The target is a nuclear pore complex subunit from Cytophagales, and the sequence shown may be one domain of it. The binder is a nanobody, a single antibody domain that reaches its target through three loops, CDR1, CDR2 and CDR3. No binding was measured: every structure and every outcome below was computed by a prediction model. Residues are numbered sequentially along each chain.

Target sequence: MYTAKGTESSPEIHLDFQKGLFRISGKSIPENPWEVYQPILDHLAEYQKAPISDTILEIELEFFNTSSSKMLLDIINELEKIHAANKSNVLIKWMYNDEDMMEVGEDFKYLLSVPFELINVS

Starting binder sequence: QVQLVESGGGLVQPGRSLRLSCAASGYRLRLFETAWYRQAPGKQRELVASIRMRDITNYADSVKGRFTISRDNGKNTVYLQMNSLKPEDTAVYYCNVVEDDYWGQGTQVTVSS

Co-folded model of the target and the binder:
Amino acid sequence: MYTAKGTESSPEIHLDFQKGLFRISGKSIPENPWEVYQPILDHLAEYQKAPISDTILEIELEFFNTSSSKMLLDIINELEKIHAANKSNVLIKWMYNDEDMMEVGEDFKYLLSVPFELINVS
Amino acid sequence: QVQLVESGGGLVQPGRSLRLSCAASGYRLRLFETAWYRQAPGKQRELVASIRMRDITNYADSVKGRFTISRDNGKNTVYLQMNSLKPEDTAVYYCNVVEDDYWGQGTQVTVSS
């Protein structure tokens, strides 16, 4: 299990590899997005070797910057590869509480072919 | 396939305006930083303006107050409104997605009497 505590500029992260439950939440405007997100990519490189049968990534971000967008896309693309290889049933849950974040979620969904649900949590 | 197509360049007199467009396909410009660069003959390519999520913008000092970058998310298009054009604005203007280094083919802007 990998965890990171959220701050005013970086998200809270929980990766439960035994349950296949991954969560990224809070705010993401870090000065160095690589330091925040690269550990997730590193763990996914190991997870993809023997993933659990069902994998869920929950994303609930209040706001984030463009460099975080790129890292999020890279993370979801790695999960999409696992899904496409039939190694795990992957679902992305995009949780939003306003119209701007809903539209951002729609943009991510447009770019991806992995199962991707938009969930209003207002 | 990501494609960026610039348009709207041309020959104009000093003091006039042009509006450049950068239309994208296979990409969602709202998620990332889009920039306009320009390159005059014999010069290095230079940043003109950029726009990020939540419409956060940045401008080169030489164009601040005269140029405005904007985005239409519904059309997946970024614009550069160029007012009060000067001969020194003459260049090929390029649209660029900063994070993935995608470039368009460029559009020529010539400001001359």
């Amino acid at each position: 299990m990998y965890t990171a505590k959220g701050t005013e500029s970086s998200p809270e992260i929980h990766l439960d590899f035994q349950k296949g439950l991954f969560r990224i939440s809070g705010k993401s405007i870090p000065e160095n997005p690589w330091e925040v997100y690269q550990p997730i990519l590193d763990h996914l490189a190991e997870y993809q070797k023997a993933p659990i049968s069902d994998t869920i990534l929950e994303i609930e971000l209040e706001f984030f910057n463009t460099s975080s967008s790129k890292m999020l896309l890279d993370i979801i693309n790695e999960l999409e590869k696992i899904h496409a290889a039939n190694k795990s049933n992957v679902l992305i849950k995009w949780m939003y509480n306003d119209e701007d974040m809903m539209e951002v979620g729609e943009d991510f969904k447009y770019l991806l072919s992995v199962p991707f649900e938009l969930i209003n949590v207002s | 396939q990501v494609q960026l197509v610039e348009s709207g360049g041309g020959l104009v007199q000093p003091g006039r305006s042009l509006r450049l467009s950068c239309a994208a396909s296979g990409y969602r410009l709202r998620l990332f930083e889009t920039a306009w660069y320009r390159q005059a003959p014999g010069k290095q390519r230079e940043l003109v303006a950029s726009i990020r999520m939540r419409d956060i913008t940045n401008y080169a000092d030489s164009v601040k107050g005269r140029f405005t970058i904007s985005r239409d998310n519904g059309k997946n298009t970024v614009y550069l409104q160029m007012n009060s054009l000067k001969p020194e604005d003459t260049a090929v203007y390029y649209c660029n997605v900063v994070e993935d280094d995608y470039w368009g083919q460029g559009t020529q802007v010539t400001v001359s009497s």

The site on the target was formed by two helical stretches, T66 to L73 and D100 to L111, with F64, N65 and L112 in adjoining loops. It mixed apolar residues (L73, V104, F108, L111) with acids (D100, E103, E106, D107) and one prominent base, K70.

In the starting model, binder CDR1 supplied R28 and R30, which faced the acids, and L31 and F32, which packed against the helices. M53 in CDR2 packed on F64 and V104, while E99 and D100 in CDR3 met K70. Each variant below was built on the reference, meaning the best design up to that point.

**Y27L with R30Y**

Both edits fell in CDR1. Y27 only grazed target L111. R30 formed salt bridges with E103 and D107 and hydrogen-bonded to the backbone of E103. Together, Y27L and R30Y were expected to weaken binding greatly, and the reference was kept. The model no longer placed the binder with confidence. Tyrosine carries no positive charge to answer the two acids, which probably contributed, though the edits were not separated.

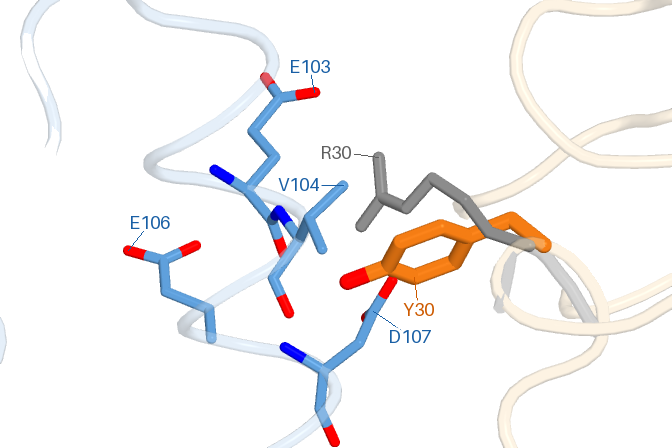
Close-up of R30Y laid onto the earlier design's pose, with the old side chain gray, the new one orange, and target residues E103, V104, E106 and D107 blue. In every panel, a dashed line is a polar contact in that particular model; the description keeps to bonds found in a majority of the models.

**R28K**

R28, in CDR1, packed on target D107, Y110 and L111 and formed a salt bridge with D107. With R28K applied, contact with the target was predicted to weaken greatly, so the reference stood. No reliable placement was returned. Because lysine keeps the positive charge, charge alone seems not to have been enough; arginine's larger head group may have mattered.

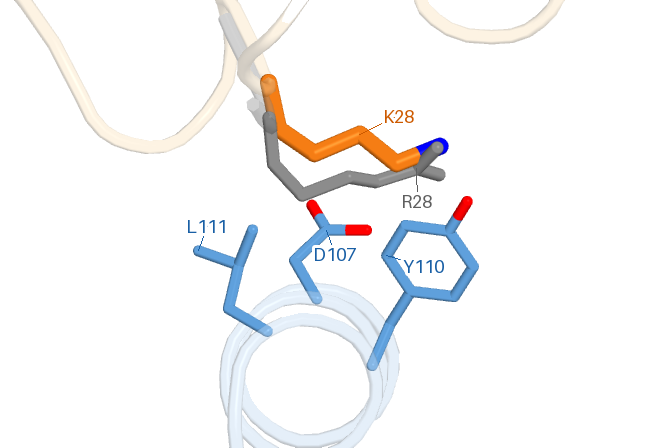
Close-up of R28K with target residues D107, Y110 and L111.

**R30T with F32M and D100L**

Here the edits spanned CDR1 and CDR3. R30 held E103 and D107, F32 packed on S69 and K70, and the binder's D100 paired with K70. Compared with the reference, the combination was predicted to give far looser binding, and it was not carried forward. The model could not settle on a pose. Two charged partners of the target were lost at once, a likely cost, but the share of each edit is unknown.

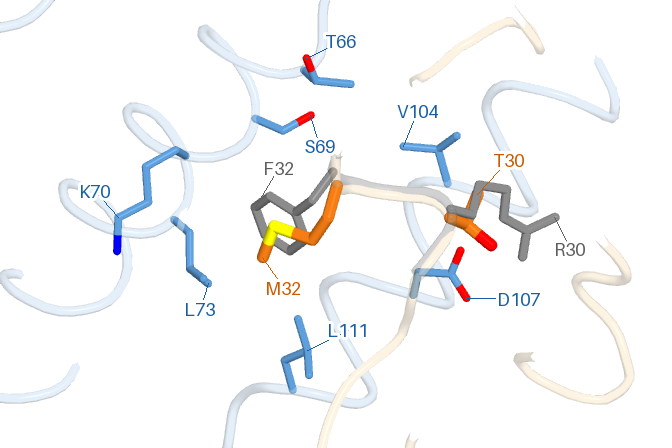
Close-up of F32M and R30T laid onto the earlier design's pose, with target residues T66, S69, K70, L73, V104, D107 and L111.

**G26I with L31W and R52A**

G26 (CDR1) and R52 (CDR2) lightly touched L111 and T66 respectively. L31 (CDR1) did more, packing on D107 and F108 while its backbone hydrogen-bonded to S69. The three edits were expected to weaken binding greatly, leaving the reference in place. Confidence in the binder's position disappeared. Two of the new side chains were much bulkier and may have crowded the CDR1 contact.

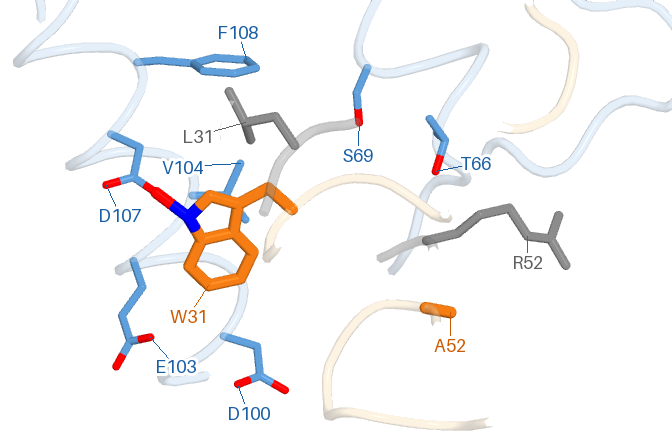
Close-up of L31W and R52A with target residues T66, S69, D100, E103, V104, D107 and F108.

**R28L with R30G and L31I**

Three neighboring CDR1 contacts changed together: R28 with its salt bridge to D107, R30 with its salt bridges to E103 and D107, and L31 with its packing on D107 and F108. With these edits applied, contact with the target was predicted to weaken greatly, and the reference was retained. No dependable pose emerged. Removing both arginines left the acids without their basic partners, the most plausible reason.

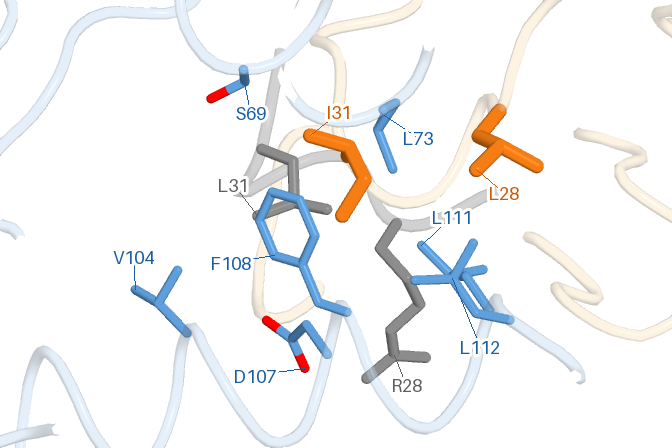
Close-up of L31I and R28L with target residues S69, L73, V104, D107, F108, L111 and L112.

**R30Q with M53I**

R30 again gave up its salt bridges to E103 and D107, this time for a neutral polar side chain. In CDR2, M53 had packed on F64 and V104. Compared with the reference, the pair was predicted to produce much looser binding, and the reference remained. The model lost its confident placement. Glutamine can hydrogen-bond but cannot form a salt bridge, which may explain part of the loss; the role of M53I is unresolved.

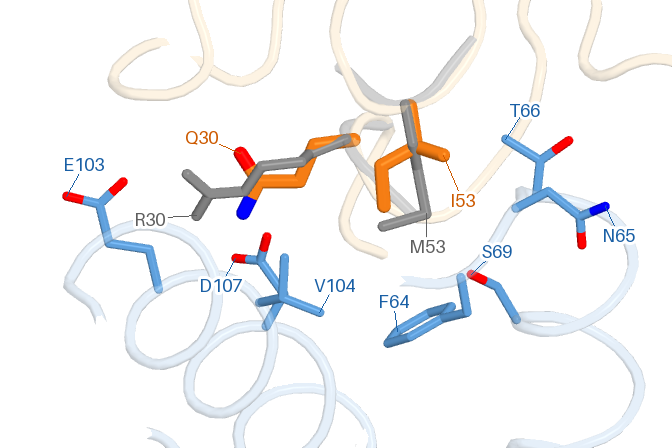
Close-up of M53I and R30Q laid onto the earlier design's pose, with target residues F64, N65, T66, S69, E103, V104 and D107.

**Y27F with L31I**

These were conservative CDR1 edits. Y27 merely brushed L111, while L31 packed on D107 and F108 and used its backbone to hydrogen-bond to S69. Y27F and L31I were expected to weaken binding, though less severely than the variants before them, and were not adopted. No trustworthy pose was available, so the contacts cannot explain why such modest changes cost anything.

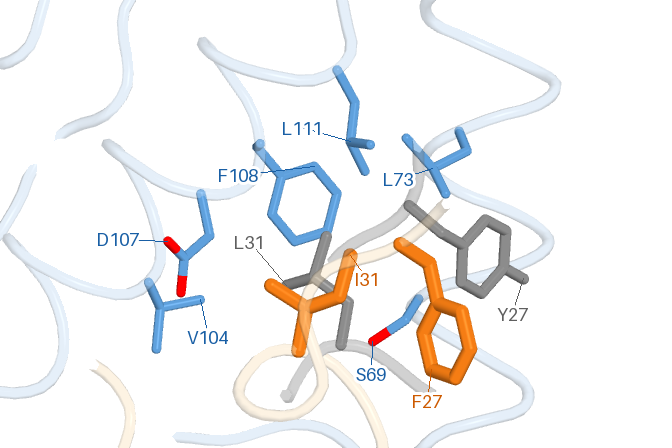
Close-up of L31I and Y27F with target residues S69, L73, V104, D107, F108 and L111.

**Y27P with E99W and D100L**

Y27 sat at the edge of the site near L111. In CDR3, E99 hydrogen-bonded to T66 and packed on K70, and the binder's D100 formed a salt bridge with K70. With all three edits applied, contact with the target was predicted to weaken greatly, and the reference did not change. The pose became unreliable. Both acids near K70 had been replaced by apolar side chains, a probable though unproven cause.

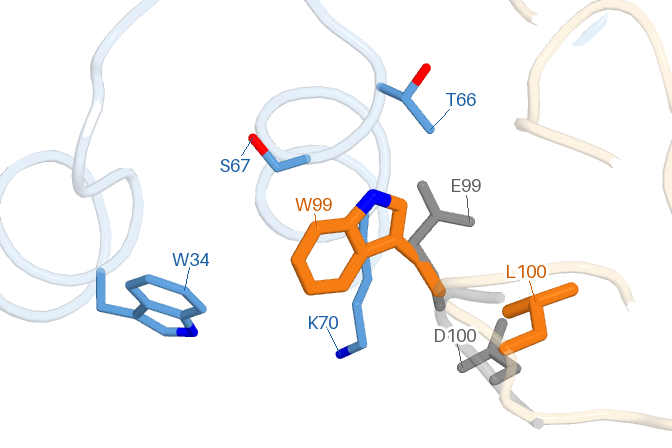
Close-up of E99W and D100L with target residues W34, T66, S67 and K70.

**R54Y**

R54, in CDR2, made only slight contact with target F63. Compared with the reference, R54Y was predicted to produce far tighter binding, and it was carried forward. Y54 hydrogen-bonded to the backbone of F64, and F32 additionally packed on L111. Tyrosine combines an aromatic ring with a polar hydroxyl, which probably suited this edge of the site better than a charge with no acidic partner.

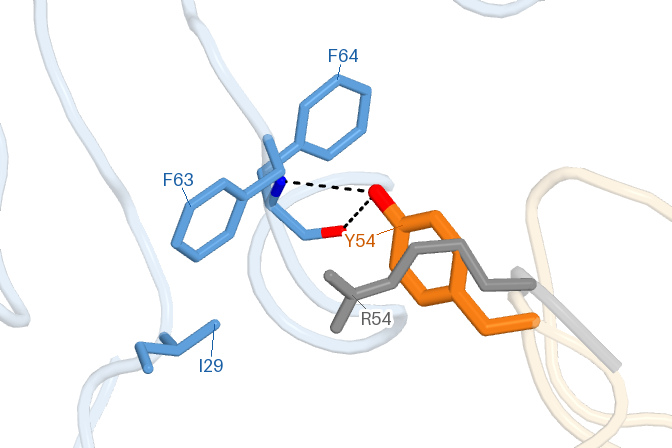
Close-up of R54Y with target residues I29, F63 and F64.

**Y27A with R52K**

In the new reference, Y27 lightly touched Y110 and L111, and R52 lightly touched T66. Y27A and R52K were expected to weaken binding, so neither was kept. A27 still grazed L111 and K52 still grazed T66, but F32 no longer packed on L111. That lost apolar contact may have contributed; otherwise the contacts changed little.

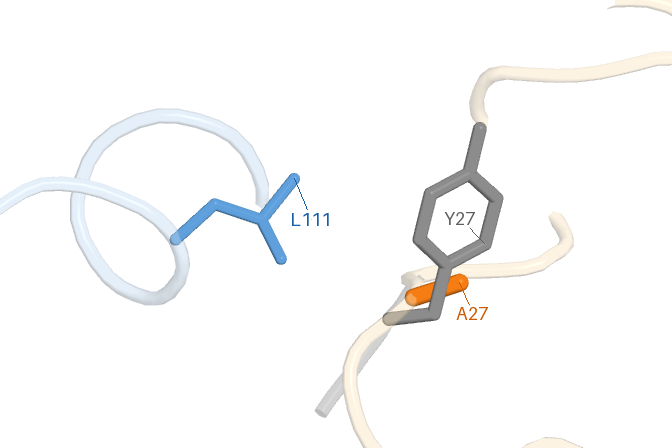
Close-up of Y27A with target residue L111.

**G26V with F32L**

G26 skirted Y110 and L111. F32, also in CDR1, packed on S69, K70, L73 and L111. With G26V and F32L applied, contact with the target was predicted to weaken greatly, and the reference was unchanged. The model gave no firm placement. Leucine is apolar but lacks an aromatic ring, so a poorer fit at position 32 is possible, although G26V cannot be excluded as the cause.

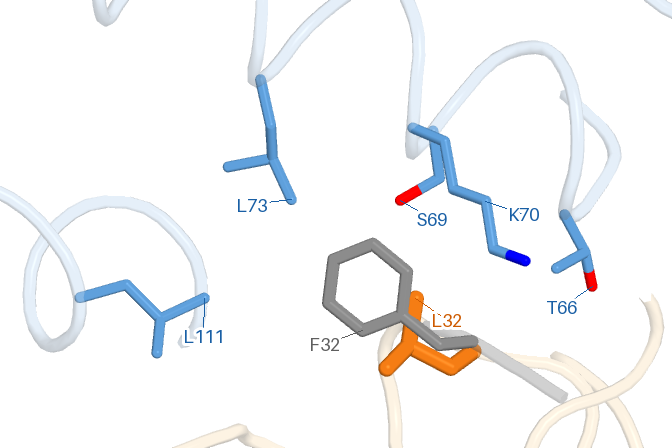
Close-up of F32L with target residues T66, S69, K70, L73 and L111.

**L31S**

L31 packed on V104, D107 and F108, and its backbone hydrogen-bonded to S69. Compared with the reference, L31S was predicted to give far looser binding, and leucine was retained. No confident pose remained. Serine is smaller and more polar, so the loss of apolar packing is a reasonable explanation in this context.

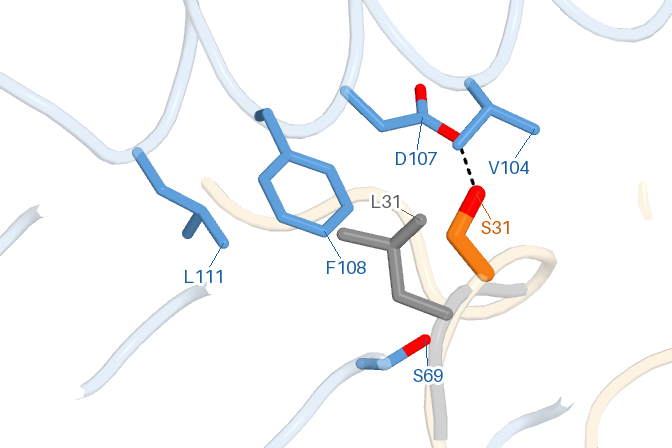
Close-up of L31S with target residues S69, V104, D107, F108 and L111.

**L31S with D100W and D101N**

L31S was now combined with two CDR3 edits. The binder's D100 held a salt bridge with K70, while its D101 had no steady contact. Together the edits were expected to improve binding, and all three were carried forward. The pose shifted: W100 packed on L73 and L111, S31 hydrogen-bonded to D107, and R30 gained a salt bridge with E106. F32 exchanged S69 and K70 for F108. Since L31S alone had been unfavorable, the gain depended on its companions, probably in part on the large apolar surface of W100.

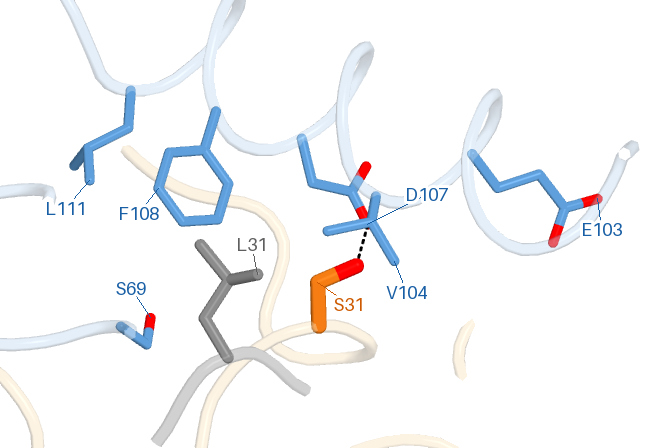
Close-up of L31S with target residues S69, E103, V104, D107, F108 and L111.

**Y27I with M53L**

Y27 still only grazed Y110 and L111, and M53 in CDR2 packed on F64 and V104. With Y27I and M53L applied, contact with the target was predicted to strengthen, and both edits entered the reference. I27 packed on L111, L53 kept V104 but not F64, and W100 reached F108 and L112. Some contacts of R28 and E99 were lost. Better apolar matching is the likely reason, but the two edits were not separated.

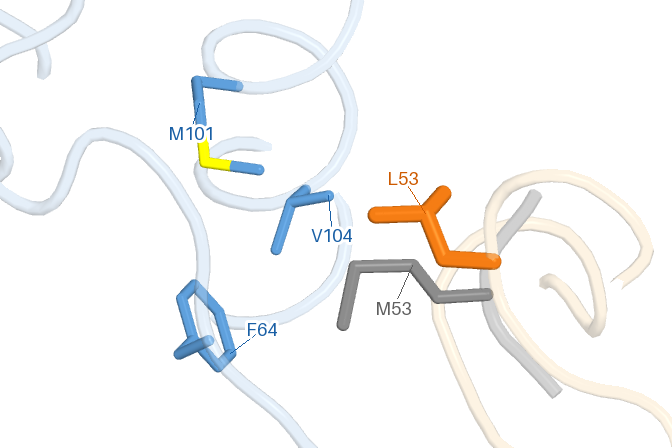
Close-up of M53L with target residues F64, M101 and V104.

**E33D with L53E and Y54Q**

E33, in CDR1, hydrogen-bonded to T66 and packed on it. In CDR2, L53 packed on V104 and Y54 on the target's D100. Compared with the reference, the three edits were predicted to produce far looser binding and were not adopted. The binder could not be placed reliably. L53E put a negative charge where an apolar side chain had met V104, in a region already rich in acids, a probable penalty.

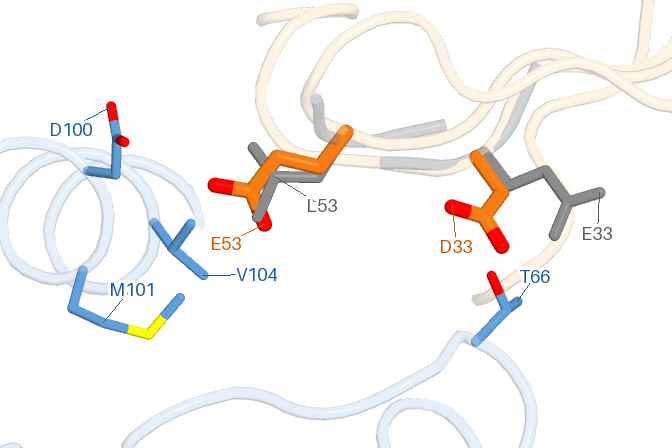
Close-up of L53E and E33D laid onto the earlier design's pose, with target residues T66, D100, M101 and V104.

**G26I with R30H and E33Y**

All three edits lay in CDR1. G26 grazed Y110 and L111, R30 formed salt bridges with E103, E106 and D107, and E33 hydrogen-bonded to T66. They were expected to weaken binding greatly, and the reference was preserved. The predicted pose lost its certainty. Histidine is smaller than arginine and often uncharged, so it may have answered the three acids poorly.

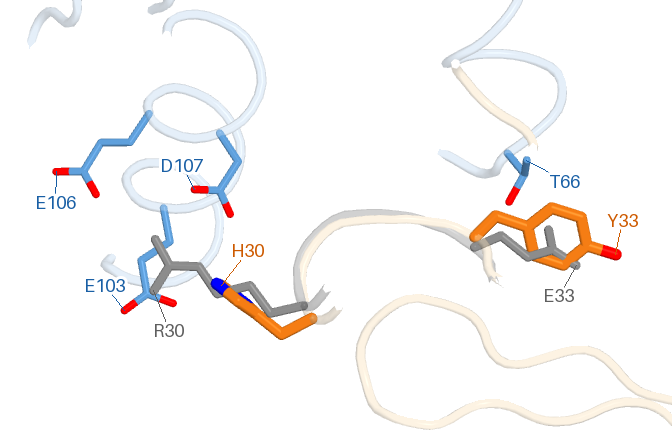
Close-up of E33Y and R30H laid onto the earlier design's pose, with target residues T66, E103, E106 and D107.

**W100Y**

W100, in CDR3, packed on L73, F108, L111 and L112. With W100Y applied, contact with the target was predicted to weaken greatly, so tryptophan stayed. Y100 kept L73 and L111 but lost F108 and L112; new packing by F32 on L111 and E99 on L73 did not compensate. Tyrosine's smaller ring system probably covered less of this apolar patch.

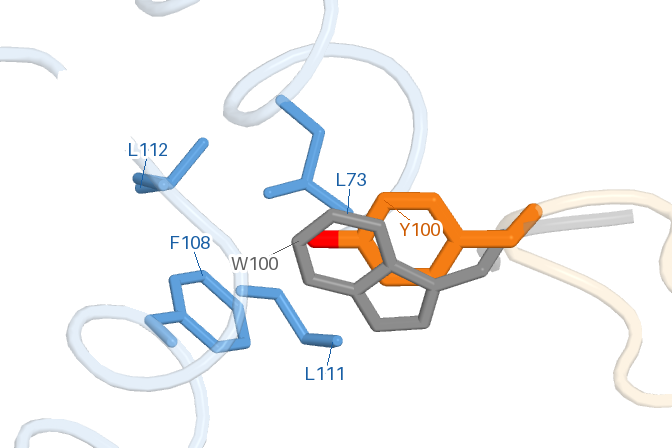
Close-up of W100Y with target residues L73, F108, L111 and L112.

**The final design**

The best design was the reference carrying R54Y, L31S, D100W, D101N, Y27I and M53L. It was predicted to bind far better than the starting design, with a confidently modelled interface.

Final binder sequence: QVQLVESGGGLVQPGRSLRLSCAASGIRLRSFETAWYRQAPGKQRELVASIRLYDITNYADSVKGRFTISRDNGKNTVYLQMNSLKPEDTAVYYCNVVEWNYWGQGTQVTVSS

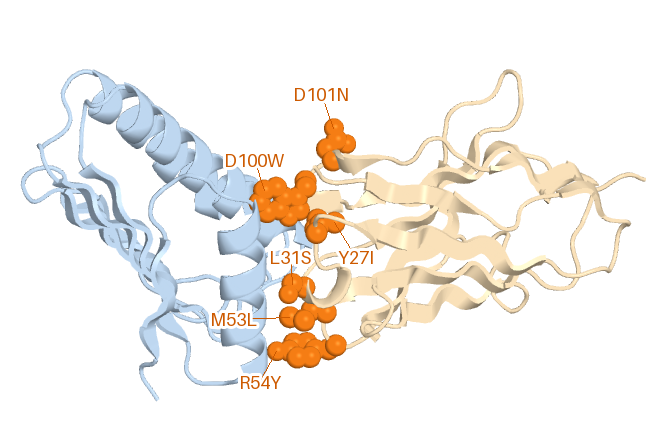
The whole final complex, with the target pale blue, the binder pale orange, and side chains that differ from the start shown as orange spheres.

**What this target wants from a binder**

The predictions favor a basic CDR1 set against the acidic helix. Position 30 appears to need arginine, facing E103, E106 and D107: tyrosine, threonine, glycine, glutamine and histidine all accompanied large predicted losses, though always alongside other edits. Position 28 also favors arginine, since lysine alone was predicted to be much worse.

Position 100 favors tryptophan, which covers L73, F108, L111 and L112; tyrosine alone fell far short. Position 54 favors tyrosine over arginine. Apolar side chains at 27 and 53 suit L111 and V104, but isoleucine and leucine there were tested only as a pair, and other apolar choices failed in different combinations. Position 31 depends on context: serine was unfavorable alone but accepted beside W100 and N101.

F32 and E33 are best left in place, with the caution that their replacements were never tested singly. The predictions advise against removing positive charge opposite the acids, adding negative charge near V104, or shrinking the aromatic surface at position 100.